The target is a ferritin/DPS domain-containing protein from Robinsoniella.

Target sequence: MMQNNSGSTRPVANPDPYPPIKVSRKNPYYAEMLYPAIRAQESEMTAITTYLYQHWILSDRFSDLGKTLMAISKVEMFHLYTIGELITMLGGDPKLANNACECWNADAIDYCQEVHHILAANIASEEGAAAFYQQTAKEIKDPCVSAVLNRLALDEILHVQIFREFLESDKRSV

Starting minibinder: GNTLSADFESKDSSGSSSAKLFMELMLAVAREDADEETKEEDDDSTTYTILDGNNTYTFIFYDNGDLTLKMKFN

Predicted complex (target, then binder):
Amino acid sequence: MMQNNSGSTRPVANPDPYPPIKVSRKNPYYAEMLYPAIRAQESEMTAITTYLYQHWILSDRFSDLGKTLMAISKVEMFHLYTIGELITMLGGDPKLANNACECWNADAIDYCQEVHHILAANIASEEGAAAFYQQTAKEIKDPCVSAVLNRLALDEILHVQIFREFLESDKRSV
Amino acid sequence: GNTLSADFESKDSSGSSSAKLFMELMLAVAREDADEETKEEDDDSTTYTILDGNNTYTFIFYDNGDLTLKMKFN
């Protein structure tokens, strides 16, 4: 069935094109610098799964937020995929593990169901992700990799703005 | 727009099981609220194609345990 998804027309990714996913040359040190984006407690895997959970919990009472969380989760899945590709091209191992080389697991997910807490926590996580990509882009001397990381940061900055808008709207809904 | 492709391969049964679960999670995320989903089976693989707005996701599960994920974000 073809449906009009007017409620999903808000963009959840920055409008700038993604640059090509490529590297100038192998560099396992640069691969190691990227591992936190897929392995850490505050990783893309955690964002994907946390936003999926929040979509399930919030959609009945907060339909627009629930749809937006699902759309953002798909952007974070694209980020995970992109970082995995870069790690592989740099000669690293894109295995999903936490900072101590322990595999990622569901303990990373924030299971809080209160919408104000959720929005505040998501803003903080997105700010951290943007900062991580921006700082890592400055440290990496491969211009192909740095361009990709800076572009991913633009999505995270947009997500901060989106969650802030929901947080302000929620305060007015009382 | 941008088009991205990746292939996954696992060589051990423990890793193959984890990789398959990862792929199934990604499929679940991609299919949620998507516009269209198709499933095609052939002799050696099953392919799921997800259309969501301008984005296309392709998940291929090979009978030999190989896995392919392709994403086209436009």

All structures and binding effects described here, however plausible, are computed predictions rather than measurements.

## Variant 1

In predicted binding, the p.Glu32Tyr, p.Met71Phe variant is greatly improved. In a binder loop, Tyr32 gives up glutamate's hydrogen bond to target His55 but still lies against His55 and Met70. On strand 4, Phe71 retains target Met77 and Tyr81 and leaves Phe78. The binder shifts, bringing helix 1 against target Thr49, Leu52 and Trp104. Either new ring may drive the gain, and both enter the parent sequence, the best design so far, on which further mutations are made.

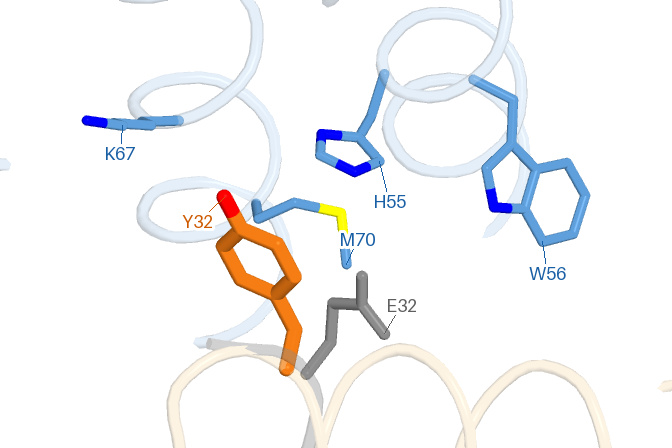
Binder p.Glu32Tyr, old side chain gray and new orange, with target His55, Trp56, Lys67 and Met70 in blue. In every panel, a dashed line is a polar contact in that particular model; the text counts only contacts that most of the models share.

## Variant 2

Under p.Ser18Arg, p.Val29Ala and p.Ala34Leu, predicted affinity moves sharply downward. In the parent sequence, Val29 of helix 1 nestles among target Leu52, Met70, Ser73, Lys74 and Met77, while the other two positions contribute little contact. No reliable complex emerges, but alanine plausibly underfills the valine's site.

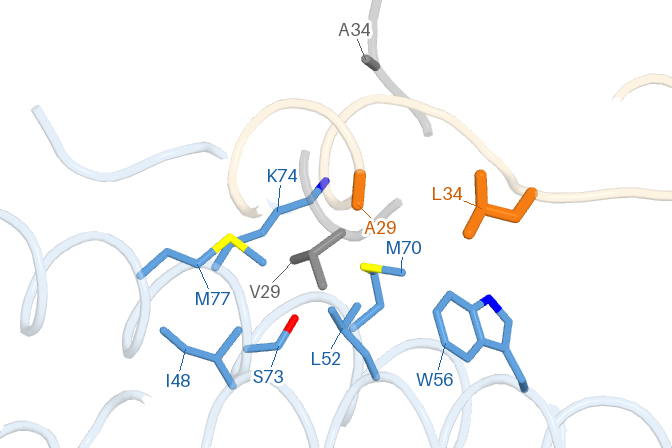
Binder p.Val29Ala and p.Ala34Leu, with target Leu52, Met70 and Met77.

## Variant 3

The computed outcome for p.Leu4Phe, p.Ala30Leu and p.Tyr32Glu, relative to the parent sequence, is a large loss. Loop residue Leu4 had touched target Ile21, and Ala30 had grazed Lys74 and Met77. The new arrangement is uncertain; removing the binder's Tyr32 ring may matter, as may either larger side chain.

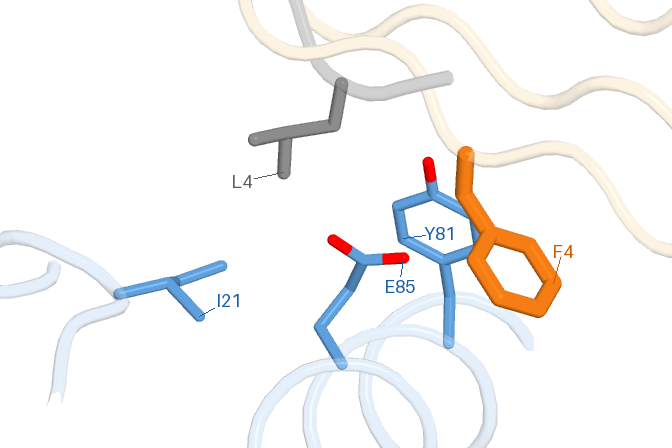
Binder p.Leu4Phe, overlaid on the parent's pose, with target Ile21, Tyr81 and Glu85.

## Variant 4

With p.Val29Leu, p.Tyr32Glu and p.Phe71Ile, the binder's expected affinity falls steeply. Both recently acquired rings disappear, and a longer side chain replaces the closely surrounded valine. The variant cannot be placed with confidence, so these possible causes remain entangled.

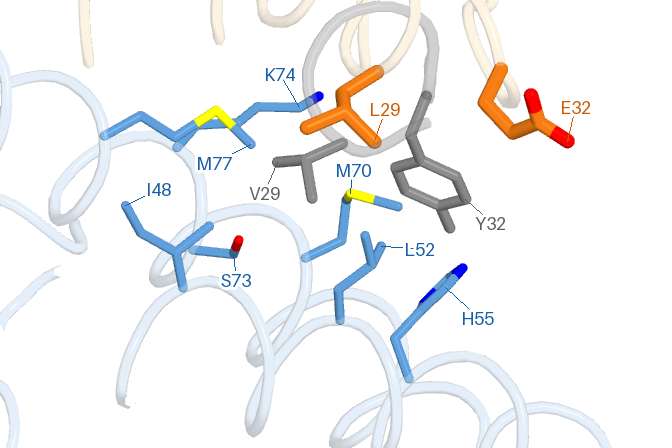
Binder p.Val29Leu and p.Tyr32Glu, with target Leu52, His55, Met70 and Lys74.

## Variant 5

Placing p.Met26Tyr, p.Ala30Tyr and p.Asp33Trp on the binder sends predicted binding far down. The flexible Met26 of helix 1 had rested against target Met77 and Leu80. Rigid rings here and one turn along may crowd that surface, although no dependable structure confirms it.

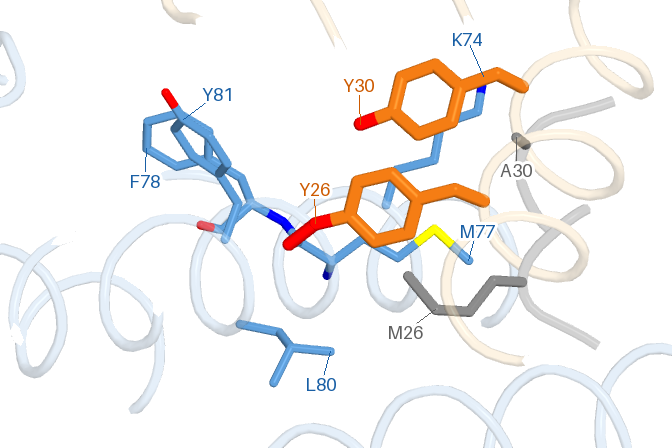
Binder p.Met26Tyr and p.Ala30Tyr, with target Lys74, Met77 and Leu80.

## Variant 6

In modelled binding, the p.Phe22Leu, p.Leu25Ala variant is essentially unchanged. On helix 1, Phe22 had reached target Met45, Thr49, Leu80, Leu96 and Trp104; leucine keeps only Met45. Binder Ala25 largely withdraws from target Thr49 and Leu52, while binder Ser18 gains Trp104. The contacts do not explain why so much lost packing costs so little. The parent sequence is retained.

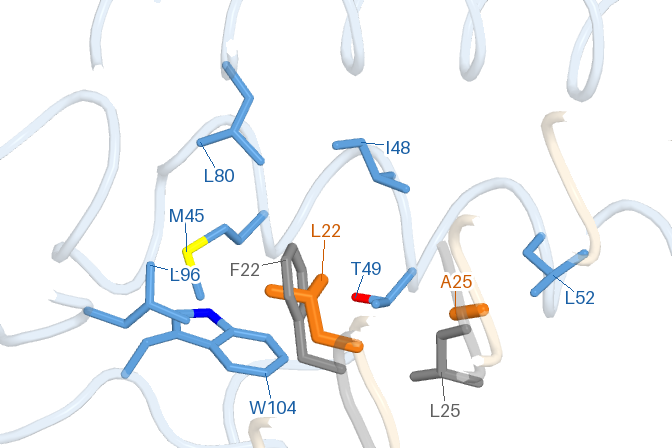
Binder p.Phe22Leu and p.Leu25Ala, with target Met45, Thr49, Leu52 and Trp104.

## Variant 7

Under p.Leu4Phe, p.Phe22Leu and p.Ala28Met, computed affinity moves downward. Binder residue 4 trades target Ile21 for Tyr81 and Gly84, residue 22 keeps only Met45 and Trp104, and residue 28 adds Trp56 to its Leu52 contact. Because Leu22 is tolerated in variant 6, the other mutations or the combination may be responsible.

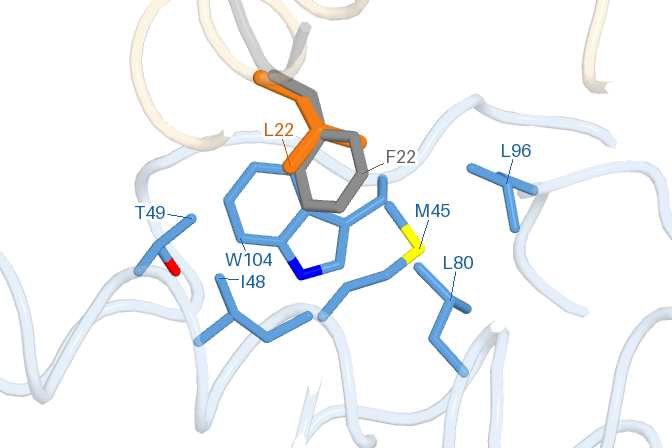
Binder p.Phe22Leu, with target Met45, Leu80, Leu96 and Trp104.

## Variant 8

The predicted outcome for p.Leu21Lys, p.Phe71Tyr and p.Phe73Trp is a heavy loss. On strand 4, residue 71 exchanges target Met77 for Phe78, and residue 73 exchanges target Tyr81 for Ile21. Binder residue 21 loses an already marginal contact. The added hydroxyl of Tyr71 may suit the nonpolar surroundings of target Met77 poorly.

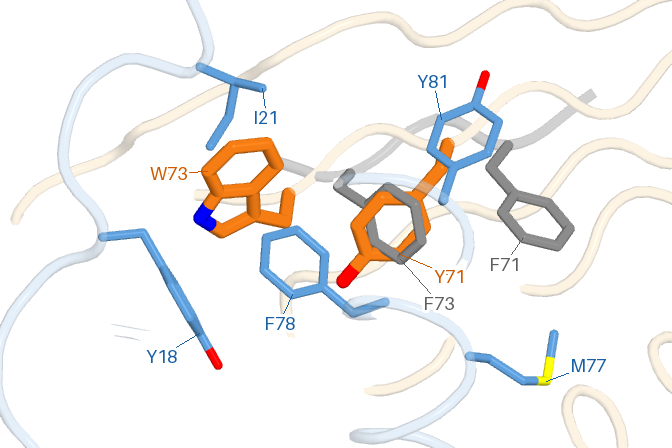
Binder p.Phe71Tyr and p.Phe73Trp, with target Ile21, Met77, Phe78 and Tyr81.

## Variant 9

With p.Leu4Lys and p.Met26Arg, modelled affinity falls markedly, and the binder finds no convincing position. Both mutations put a charge where the parent sequence meets hydrophobic target residues: Ile21 for Leu4, and Met77 and Leu80 for Met26. Burying those charges would probably be costly.

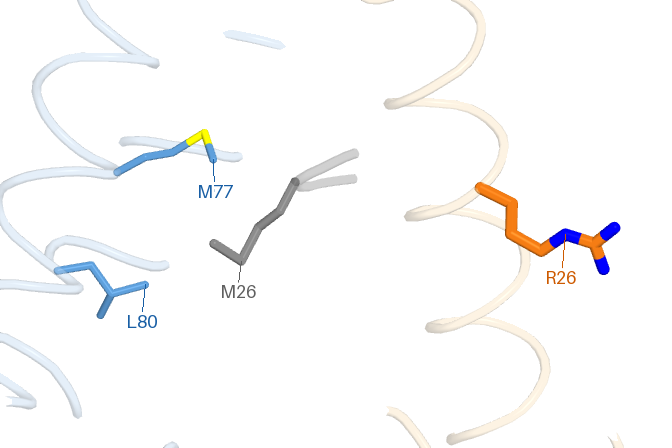
Binder p.Met26Arg, superimposed on the parent's pose, with target Met77 and Leu80.

## Variant 10

Introducing p.Leu25Asn, p.Val29Tyr and p.Phe71Leu takes expected binding far below that of the parent sequence. The new contacts are unresolved. Asparagine brings a polar amide to where leucine met target Thr49 and Leu52, tyrosine probably overfills the valine's site, and Leu71 offers no ring to target Tyr81.

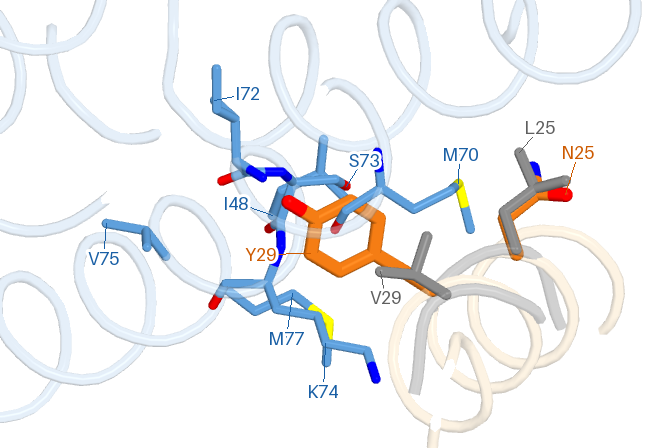
Binder p.Val29Tyr and p.Leu25Asn, laid over the parent's pose, with target Ile48, Met70, Ser73 and Met77.

## Variant 11

In predicted binding, the p.Phe22Leu, p.Asp52Trp, p.Phe71Tyr variant is severely impaired. On strand 2, Asp52 had formed a salt bridge with target Lys74, which tryptophan cannot reproduce. With two packing residues also altered and no trustworthy geometry, the bridge's share of the loss is unknown.

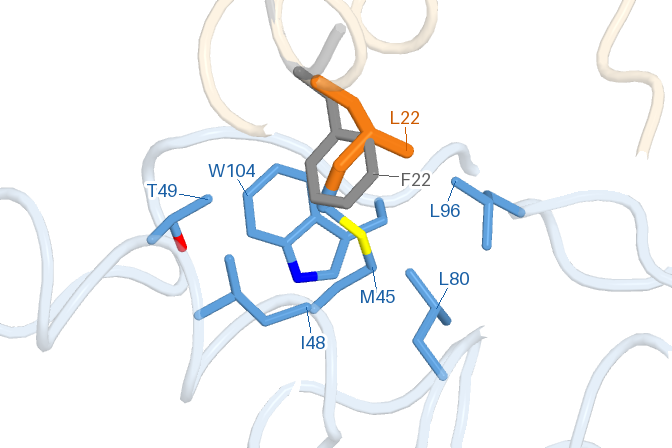
Binder p.Phe22Leu, with target Met45, Thr49, Leu80 and Trp104.

## Variant 12

Under p.Ala6Leu, p.Val29Trp and p.Ala30Trp, expected affinity moves far downward. Loop residue Ala6 had lain against target Tyr81, and binder residues 29 and 30 had faced Lys74 and Met77. No clear binding mode remains, perhaps because adjacent tryptophans hold helix 1 away from the target.

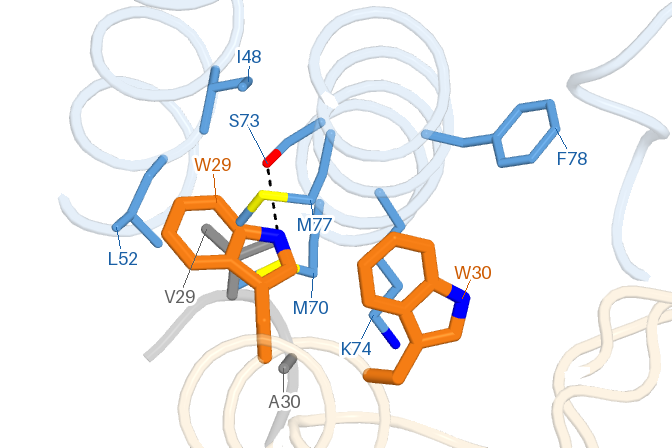
Binder p.Val29Trp and p.Ala30Trp, with target Met70, Lys74 and Met77.

## Variant 13

The modelled outcome for p.Ser5Asn and p.Phe71Val, against the parent sequence, is a loss. Binder residue 5 gives up only a glancing contact with target Glu85. Val71 keeps target Tyr81 but meets Phe78 instead of Met77, suggesting that a short, branched side chain cannot cover the same surface as the ring.

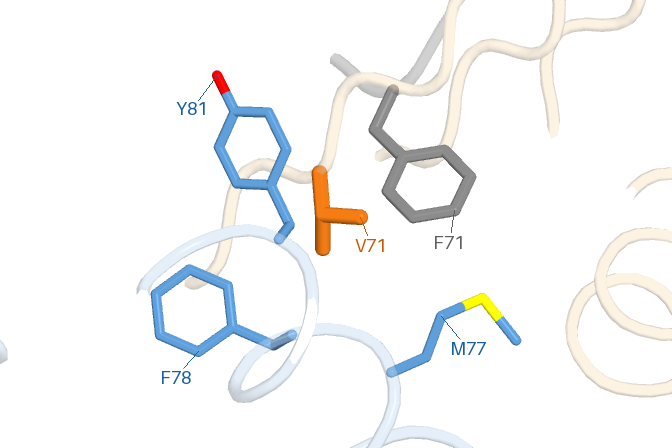
Binder p.Phe71Val, with target Met77, Phe78 and Tyr81.

## Variant 14

With p.Ala6Lys and p.Val29Gln, predicted affinity falls. Binder Gln29 hydrogen-bonds to target Ser73 and the Ile48 backbone but lacks valine's packing against Lys74 and Met77. Binder residue 6 loses its packing and backbone hydrogen bond with target Tyr81. The new hydrogen bonds may not repay these losses and the cost of stripping water from an amide.

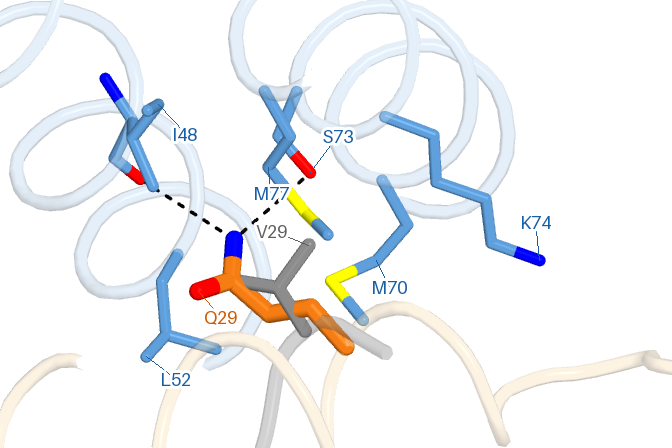
Binder p.Val29Gln, with target Ile48, Leu52, Met70 and Ser73.

## Variant 15

Putting p.Ala30Leu and p.Tyr32Lys on the binder drives computed binding sharply down and leaves its placement in doubt. Lysine removes the ring that lay against target His55 and Met70 and may be repelled by nearby Lys74. Leu30, shared with variant 3, could also contribute.

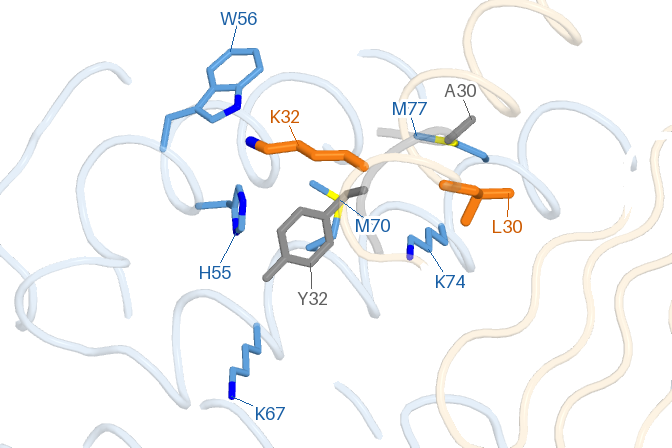
Binder p.Tyr32Lys and p.Ala30Leu, with target His55, Lys67, Met70 and Lys74.

## Variant 16

In expected binding, the p.Phe71Tyr, p.Phe73Tyr variant is impaired. Each strand 4 ring gains only a hydroxyl, yet Tyr71 leaves target Met77 and Tyr81 for Phe78, and Tyr73 loses its hold on Phe78 and Tyr81. This patch appears to prefer wholly nonpolar rings.

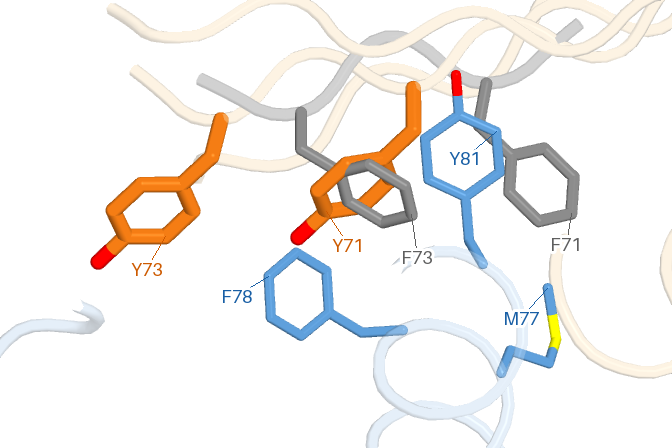
Binder p.Phe71Tyr and p.Phe73Tyr, with target Met77, Phe78 and Tyr81.

## Variant 17

Under p.Asp7Gly, p.Phe8Ala and p.Leu69Phe, predicted affinity moves upward. On strand 4, Leu69 had made no lasting contact, whereas phenylalanine reaches target Met77 and Tyr81. In the binder's loop, residue 8 releases target Leu96 and Gly7 brushes Pro94. Binder Met26 and Phe59 also gain target Ile48 and Met77, respectively. Fuller packing around Met77 is a plausible cause, though no mutation is tested alone. All three are carried forward.

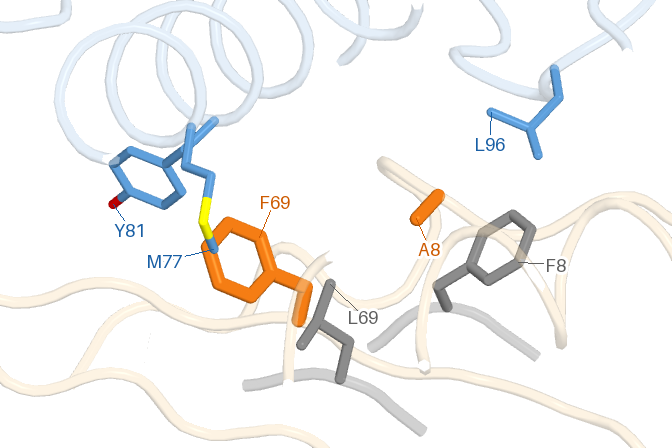
Binder p.Leu69Phe and p.Phe8Ala, with target Met77, Tyr81 and Leu96.

## The resulting design

Variant 17 is the best overall and is predicted to bind far better than the starting design. It carries p.Asp7Gly, p.Phe8Ala, p.Glu32Tyr, p.Leu69Phe and p.Met71Phe.

Final sequence: GNTLSAGAESKDSSGSSSAKLFMELMLAVARYDADEETKEEDDDSTTYTILDGNNTYTFIFYDNGDLTFKFKFN

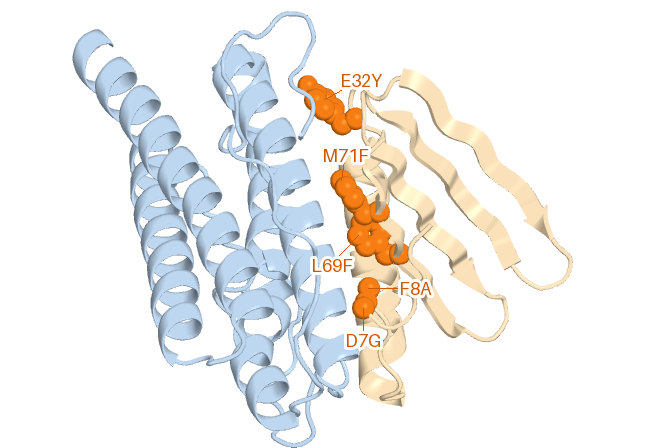
The final complex, with the target pale blue, the binder pale orange and side chains that differ from the start as orange spheres.

## What the target asks of a binder

The predictions favor nonpolar cover for the target's helical Met77, Phe78 and Tyr81. Binder Phe69, Phe71 and Phe73 provide it from strand 4, assisted by Tyr57 and Phe59. On helix 1, they favor a compact valine at 29, a flexible methionine at 26 and a small residue at 30. Binder Phe22 and Leu25 extend the packing, although shortening them together is tolerated. The favored design also sets Tyr32 against target His55 and Met70 and pairs Asp52 with target Lys74.

The changes to avoid appear to be extra bulk at binder positions 29 and 30, a smaller or polar residue at 29, charge at 26 or 32, and tyrosine or aliphatic replacements for Phe71. Because every variant combines mutations, each of these preferences remains an inference.